Mutating a minibinder against a bacterial diphosphokinase

The binder covers a patch of loops, short helical stretches and a strand, where charged and nonpolar side chains lie close together. This surface belongs to 2-amino-4-hydroxy-6-hydroxymethyldihydropteridine diphosphokinase, a folate-pathway enzyme from a gammaproteobacterium. All structures and binding effects described here are predicted by computer, not measured in a laboratory.

Target sequence: MSTSSRHQVFLSIGSNIDAEANIRSVLIRLRDIDREMTSSRVYRSEAMGFNGPPFLNLVTGIRTGKSLQDLSSHLKAIEREHGRAEGLQKNSSRTLDIDILLYDDLAGQHSGIELPRPEIRLNAYVLRPFAELKPLLKLPGTGDTLEAMWQSFDQSSQPLIEVSVE

Starting binder, 71 residues: SREREEEAKRLFARLKELIEEFEAAGGDEARKRELAEEARRVLRRLEALGSPASELQKYAQFMRGIKMVLR

Backbone model:
Amino acid sequence: MSTSSRHQVFLSIGSNIDAEANIRSVLIRLRDIDREMTSSRVYRSEAMGFNGPPFLNLVTGIRTGKSLQDLSSHLKAIEREHGRAEGLQKNSSRTLDIDILLYDDLAGQHSGIELPRPEIRLNAYVLRPFAELKPLLKLPGTGDTLEAMWQSFDQSSQPLIEVSVE
Amino acid sequence: SREREEEAKRLFARLKELIEEFEAAGGDEARKRELAEEARRVLRRLEALGSPASELQKYAQFMRGIKMVLR
């Protein structure tokens, strides 16, 4: 069967507008891709320095036979379903962000996507939930596990609060 | 290389200028978008040059803000 051709993918999911409902909705849609989808807990962070409601973020793991390009297109369609696209001005914001963090062990620029996604190393709202989900995973080209990266991260510089989203 | 190090220095200096200009723009959303687009290009180049994560993490708040402006 095609299980040997399925790709391991990790996604960062975030929302700061109707965030709980949008996160629940997107997780349902992602289970259509992989019924065995795994998820981290959800974390809240403030949009400090910018006006806006707090963000909710999590990381998911899925396996899929889709190519990187096809998966990216599908995820963008899911974002549009949750956007405010109808007759909206050019300044309308999306209510949902889905970013591909890893696609197998690909590194570099592929189909307009940088892999591994830089936010993994730079942003607590990605690293904390990802390290929770896959503590022993090592990014392509690095010797440190995600857990080690999180332990060495200056965590107080980017505060997070675990929250429940049912 | 020394050429890459000098480019990174120039880009970090430009990034600091962009942060100041972004804050100074106040409610000028068109100006903020213009600055955010340049900042995104600068950050991508700094990453491509291999800048240390510890240096780039100092700009995490700004990185999130420009993402919000540009989405």

At the start, the binder's third helix makes most of the contacts, lying across target Met48, Phe55, Leu122 and Tyr125. Binder Lys67 and Arg71 pair with target Asp99 and Asp97, while the second helix approaches target Glu114 and Pro118. Every mutation is in the binder, and each design is built on and compared with the running best, initially the starting binder.

1. R71I weakens predicted binding. Arg71, at the binder's C-terminus, forms a salt bridge with target Asp97, whereas isoleucine only grazes target Ser93 and Arg94. A few packing contacts also rearrange elsewhere. The likely cost is the lost charge pair, which a nonpolar side chain cannot replace. The starting binder remains the running best.

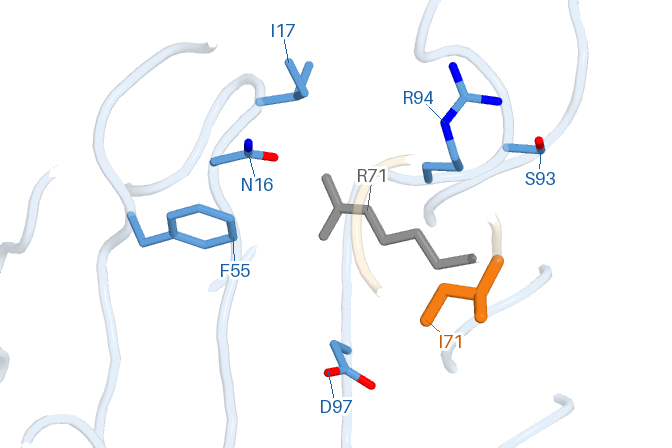
R71I near target Ser93, Arg94 and Asp97, with the old side chain in gray, the new one in orange and target residues in blue. In every panel, a dashed line is a polar contact in that particular model; a bond that most other predictions lack is treated as absent in the text.

2. With E47L and M68E, predicted binding is stronger. In the second helix, leucine keeps Glu47's packing on target Pro118 without placing a negative charge near target Glu114. In the third, position 68 moves from target Phe55 to target Arg94, a plausible neighbor for glutamate. Binder Arg40 also gains salt bridges to target Glu114 and Glu119. Relief of repulsion may contribute, but neither mutation is tested alone. Both enter the running best.

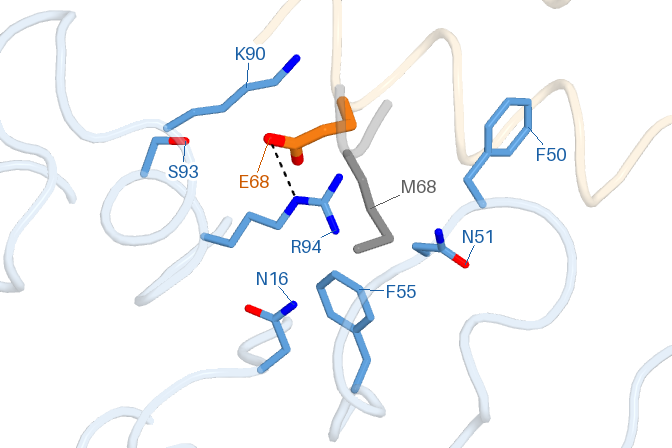
M68E with target Phe50, Phe55 and Arg94.

3. Q57R, A60L and E68W together make predicted binding much weaker, and the binder has no reliable placement. In the running best, Gln57 hydrogen-bonds to the backbone of target Arg121 and packs against target Leu122 and Phe153. Ala60 rests on target Gln158, and Glu68 on target Arg94. Three larger side chains may crowd this face of the third helix, though the responsible one cannot be identified. All are discarded.

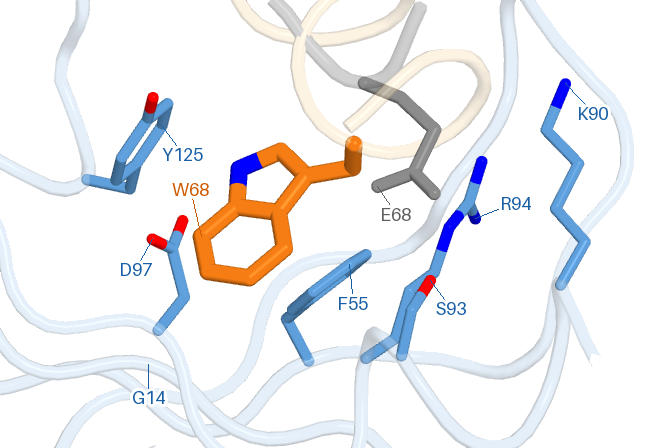
E68W, laid onto the earlier design's pose, with target Phe55, Arg94 and Asp97.

4. Predicted binding is much weaker with A60L and Q61K. Position 60 trades target Gln158 for Met48, while Lys61 keeps only the contact with target Gly49, losing the one Gln61 makes with Met48. Binder Arg40's salt bridges disappear, and binder Gln57 shifts its hydrogen bond to the backbone of target Leu122. The pair seems to disturb the fit well beyond its own positions and is not kept.

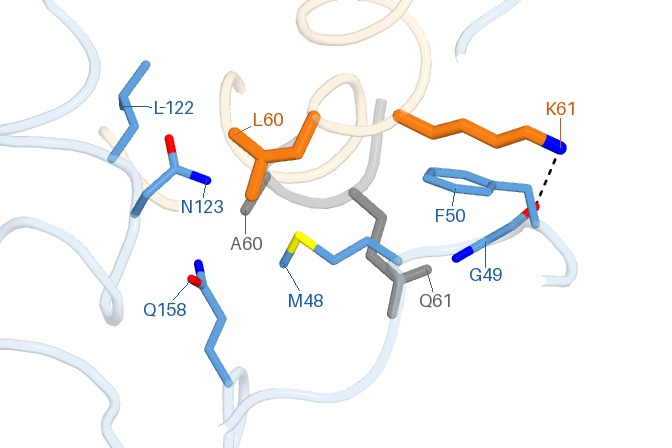
Q61K and A60L with target Met48, Gly49 and Gln158.

5. The combination F22R, A60L and R71L leaves predicted binding far weaker, with no dependable model of the complex. Phe22, in the first helix, has no steady target contact in the running best, so arginine there might affect the binder's own packing. Leucine replaces the small Ala60 beside target Gln158. Leu71 can make neither Arg71's salt bridge to target Asp97 nor its hydrogen bond to the backbone of target Leu96. Any of these could matter, and none is retained.

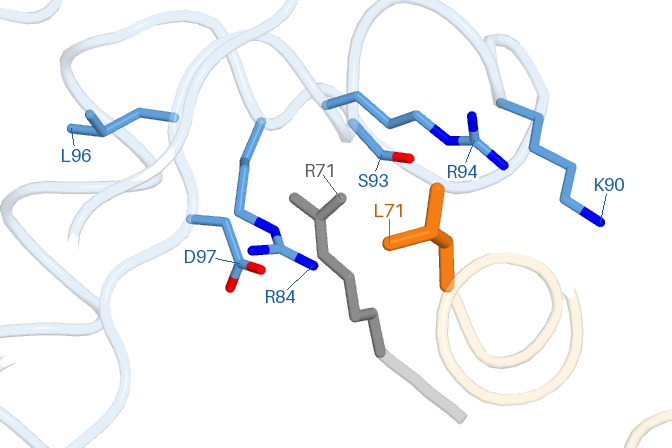
R71L, laid onto the earlier design's pose, with target Arg94, Leu96 and Asp97.

6. F62D alone greatly weakens predicted binding and leaves the binder's position uncertain. Phe62, in the third helix, makes no steady contact with the target, so interface contacts do not explain the result. Its ring may support the binder's fold, a role for which a charged aspartate is poorly suited. Phe62 stays.

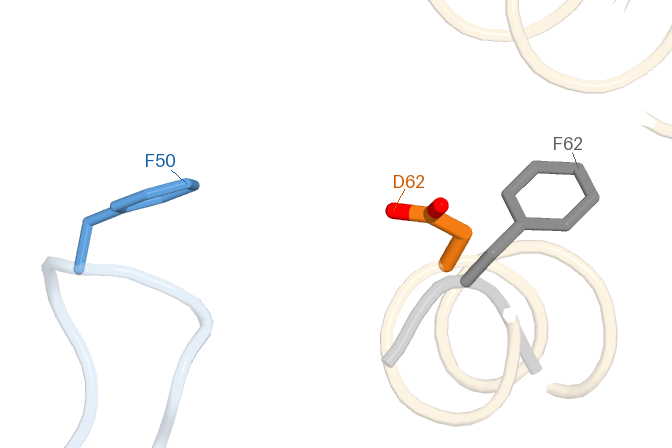
F62D with target Phe50.

7. E29S, R64Q and E68D give weaker predicted binding. Position 29 is out of steady contact before and after. Arg64 hydrogen-bonds to target Ser45 and packs on target Tyr125; glutamine instead hydrogen-bonds to Tyr125 and packs on target Met48. Asp68 forms a salt bridge with target Arg94, but binder Lys67 loses one with target Asp97. A new charge pair evidently does not guarantee a net gain, and the design is set aside.

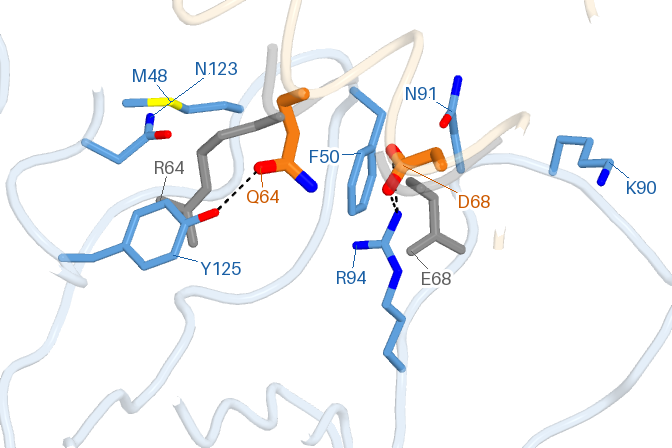
R64Q and E68D with target Met48, Arg94 and Tyr125.

8. S51E leaves predicted binding about the same. Both serine and glutamate, in the loop between the second and third helices, merely brush target Arg121. An opposite charge at this margin seems to add little when no salt bridge forms. The running best keeps Ser51.

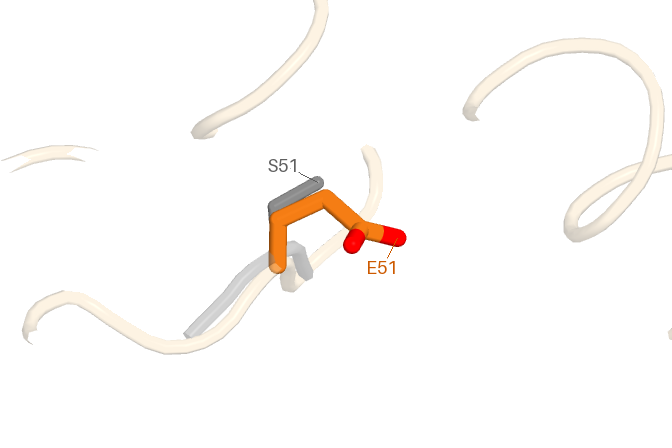
S51E, with no target residue close enough to be drawn.

9. Predicted binding falls sharply with L56N, and no trustworthy bound arrangement emerges. Leu56, early in the third helix, packs against target Leu122. Asparagine is similar in size but polar, so the result suggests that this spot needs a hydrophobic side chain, for the target contact, the binder's fold or both. Leu56 is retained.

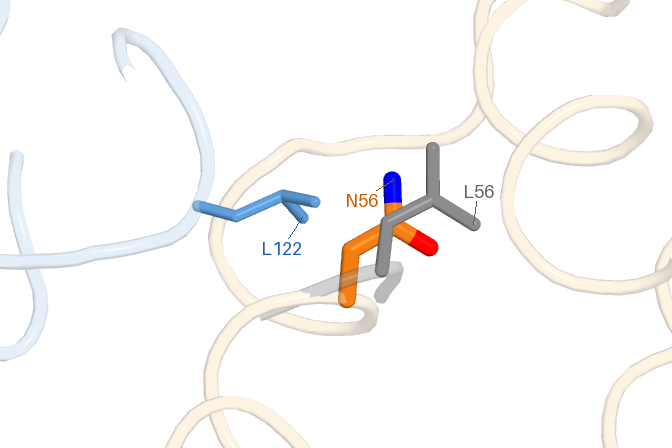
L56N with target Leu122.

10. For E29V, K67G and E68D, predicted binding is much weaker. Position 29 again has no steady contact, and Asp68 again pairs with target Arg94. Glycine removes Lys67's salt bridges to target Asp97 and Asp99, along with its proximity to the like-charged target Arg117. Losing those bridges and putting flexible glycine in a helix are plausible causes, although K67G is not isolated. The running best is unchanged.

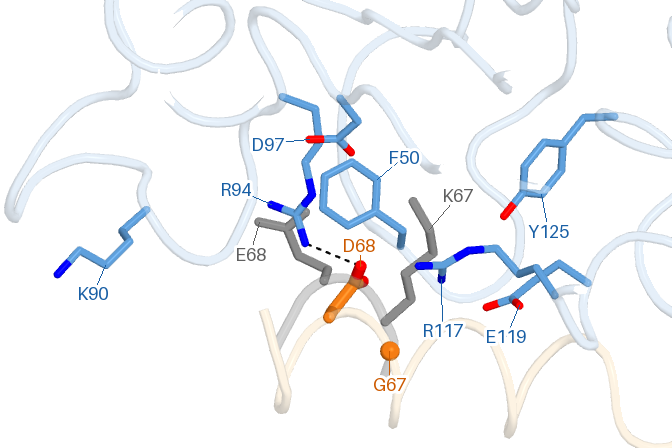
E68D and K67G with target Arg94, Asp97 and Arg117.

11. R44Y strengthens predicted binding. Arg44, in the second helix, packs and forms a salt bridge with target Glu114. Tyrosine lies across target Glu114, Pro118 and Glu119 and hydrogen-bonds to Glu119. The gain comes even though binder Arg40 also loses its salt bridges, suggesting that close packing with a hydrogen bond serves this acidic patch better than charge alone. Tyr44 joins the running best.

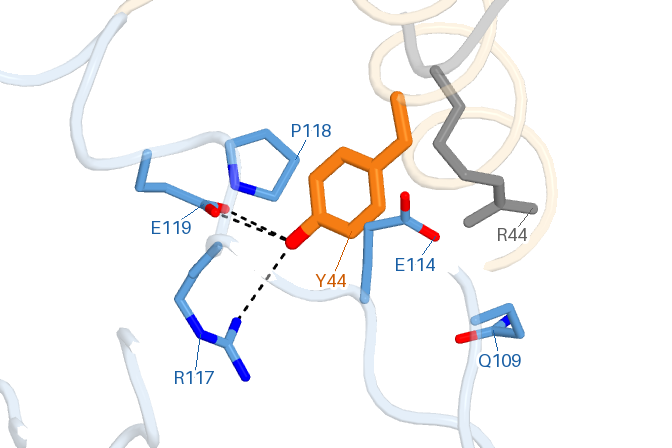
R44Y with target Glu114, Pro118 and Glu119.

12. A60L, now on its own, makes predicted binding much weaker, and the binder cannot be placed with confidence. Ala60 sits against target Gln158, and in this arrangement there is probably too little room for leucine. That may also have contributed to the results of designs 3, 4 and 5. The mutation is not carried forward from this design.

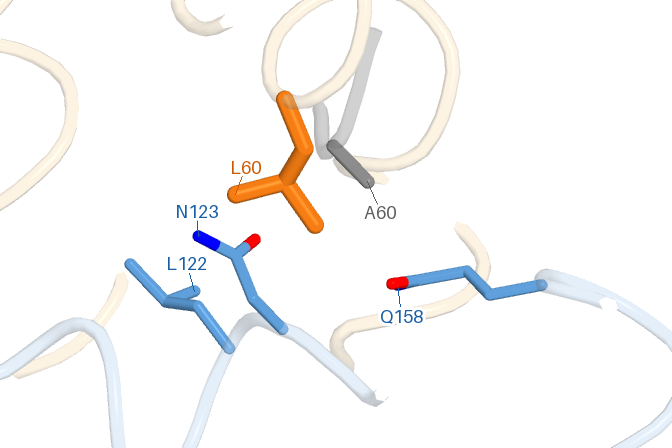
A60L with target Leu122, Asn123 and Gln158.

13. R40Y, Y44N and R64H yield stronger predicted binding. Where Arg40 has no steady contact, Tyr40 packs on target Glu114, Arg117, Pro118 and Glu119 and hydrogen-bonds to Arg117 and Glu119. Asn44 hydrogen-bonds to target Glu114 and the backbone of target Pro116. Position 64 leaves target Ser45, Asn57, Phe55 and Tyr125, and histidine settles on target Gly49 and Phe50. The whole binder shifts, bringing its Glu37 and Arg41 to target Gln109 while its Gln57 loses its former contacts. Tyr40 appears to inherit Tyr44's role from one helical turn away, but the credit belongs to the set, which becomes the running best.

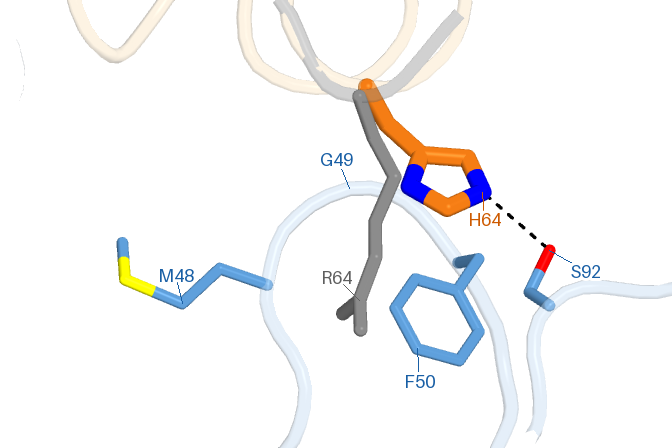
R64H with target Met48, Gly49 and Phe50, the old binder laid onto the new pose.

14. With L47I and R71G, predicted binding is far weaker. Leu47 packs on target Pro118, Arg121 and Leu122; the β-branched isoleucine loses Leu122 and a backbone hydrogen bond to Arg121. Gly71 gives up arginine's salt bridges to target Glu79 and Asp97. The binder moves again and loses its hold on target Gln109. Either mutation could be responsible, though the result agrees with the earlier losses on replacing Arg71. Neither is kept.

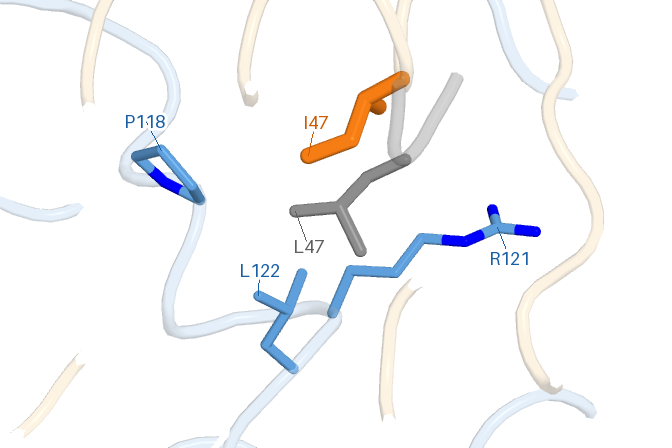
L47I with target Pro118, Arg121 and Leu122.

15. F62A makes predicted binding much weaker. Neither side chain touches the target steadily, and the scattered gains and losses elsewhere offer no clear explanation. Since both alanine and aspartate fare poorly here, the missing aromatic bulk probably matters more than added charge, perhaps because it holds the binder's helices in position. The running best retains Phe62.

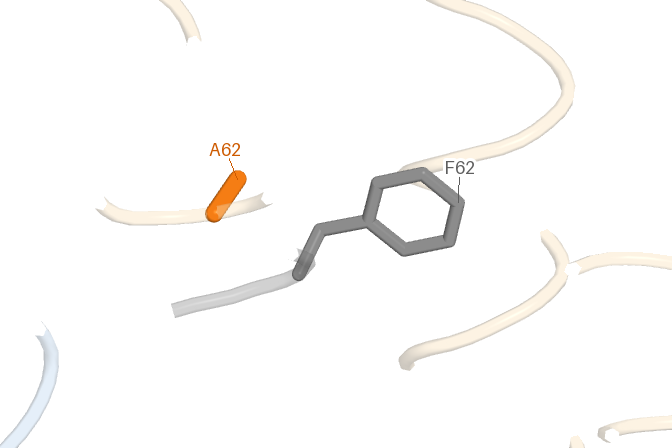
F62A, with no target residue close enough to be drawn.

16. A60L, applied to the present running best, gives stronger predicted binding. Ala60 now only skims target Gly49, and leucine reaches target Met48 to make a hydrophobic contact. Binder Leu43 gains packing on target Pro118 and binder Gln57 on target Leu122, while a few other contacts lapse. The shift in design 13 apparently opened room that was missing in design 12, so a mutation's value depends on how the binder sits. Leu60 is carried forward.

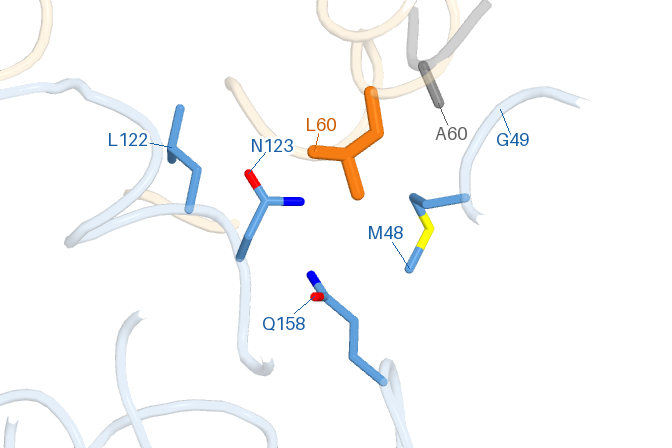
A60L with target Met48, Gly49 and Leu122.

17. Y40N, N44V and Q61N greatly weaken predicted binding, leaving no convincing docked structure. Asn40 lacks the ring that spreads over target Glu114 and Arg117 to Glu119. Val44 cannot make asparagine's side-chain hydrogen bonds, and Asn61 shortens the side chain resting on target Gly49. Stripping both second-helix positions is a likely cause, but the effects cannot be separated. The design is dropped.

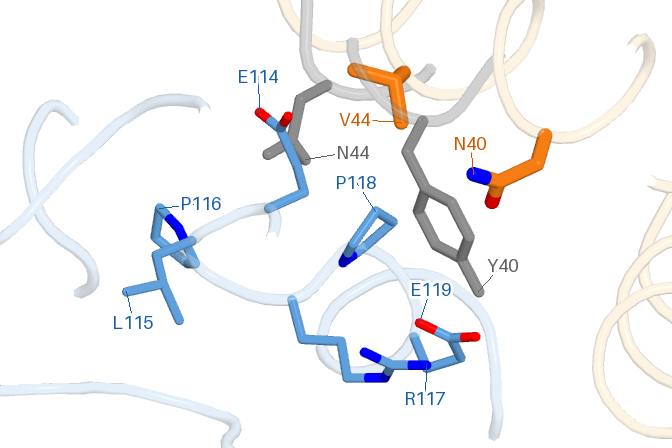
N44V and Y40N with target Glu114, Pro116, Pro118 and Glu119.

18. Predicted binding is also much weaker with Y40E and Q61L, and the binding geometry is unresolved. Glutamate removes Tyr40's ring and would bring a negative charge toward target Glu114 and Glu119. Leucine replaces the polar Gln61 beside target Gly49. Lost packing and repulsion at position 40 are plausible reasons, though position 61 changes too. Neither mutation is adopted.

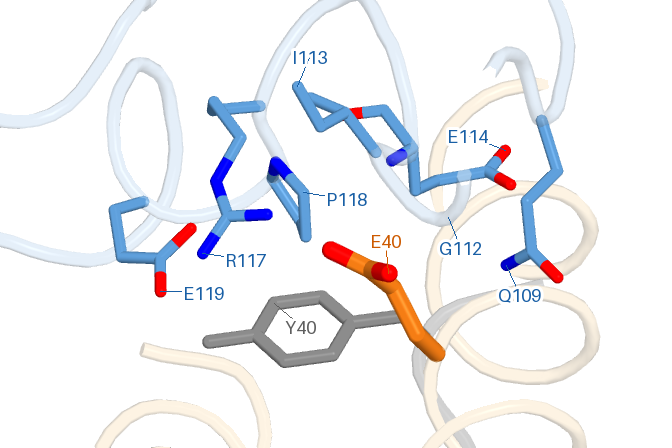
Y40E, laid onto the earlier design's pose, with target Glu114, Arg117, Pro118 and Glu119.

The overall best is design 16, which differs from the start by R40Y, R44N, E47L, A60L, R64H and M68E. Its predicted binding is far stronger, and its interface is modelled with confidence.

Final binder: SREREEEAKRLFARLKELIEEFEAAGGDEARKRELAEEAYRVLNRLLALGSPASELQKYLQFMHGIKEVLR

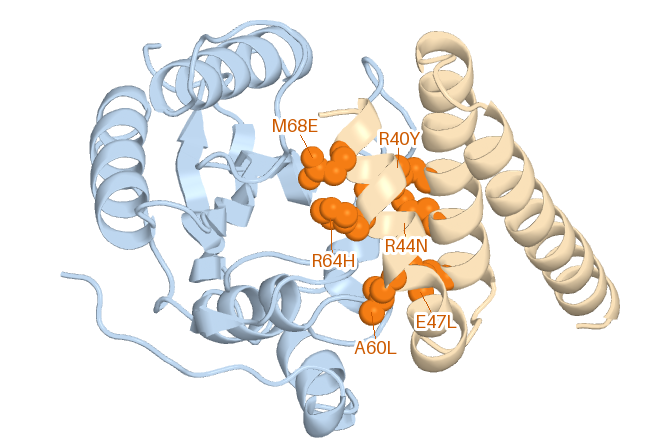
The whole final complex, with the target in pale blue, the binder in pale orange and the side chains that differ from the start as orange spheres.

Against this target, the predictions favor a second helix that covers the target stretch from Glu114 to Glu119 with a ring and neutral hydrogen-bonding groups, supplied by binder Tyr40 and Asn44, while binder Arg41 reaches target Gln109. They favor hydrophobic side chains at binder positions 43, 47, 56 and 63 around target Pro118 and Leu122. Over the target's Met48 to Phe50 loop, the preferred design places Leu60, Gln61 and His64, with leucine helping only after the binder has shifted. Positive charges at binder positions 67 and 71 suit target Asp99 and Asp97.

The predictions argue against removing those terminal charges, making position 56 polar or adding bulk at position 60 while it faces target Gln158. Acidic side chains near target Glu114 also look unfavorable, although that evidence comes from combined mutations. Binder Phe62 is best left aromatic, even though it makes no steady contact with the target.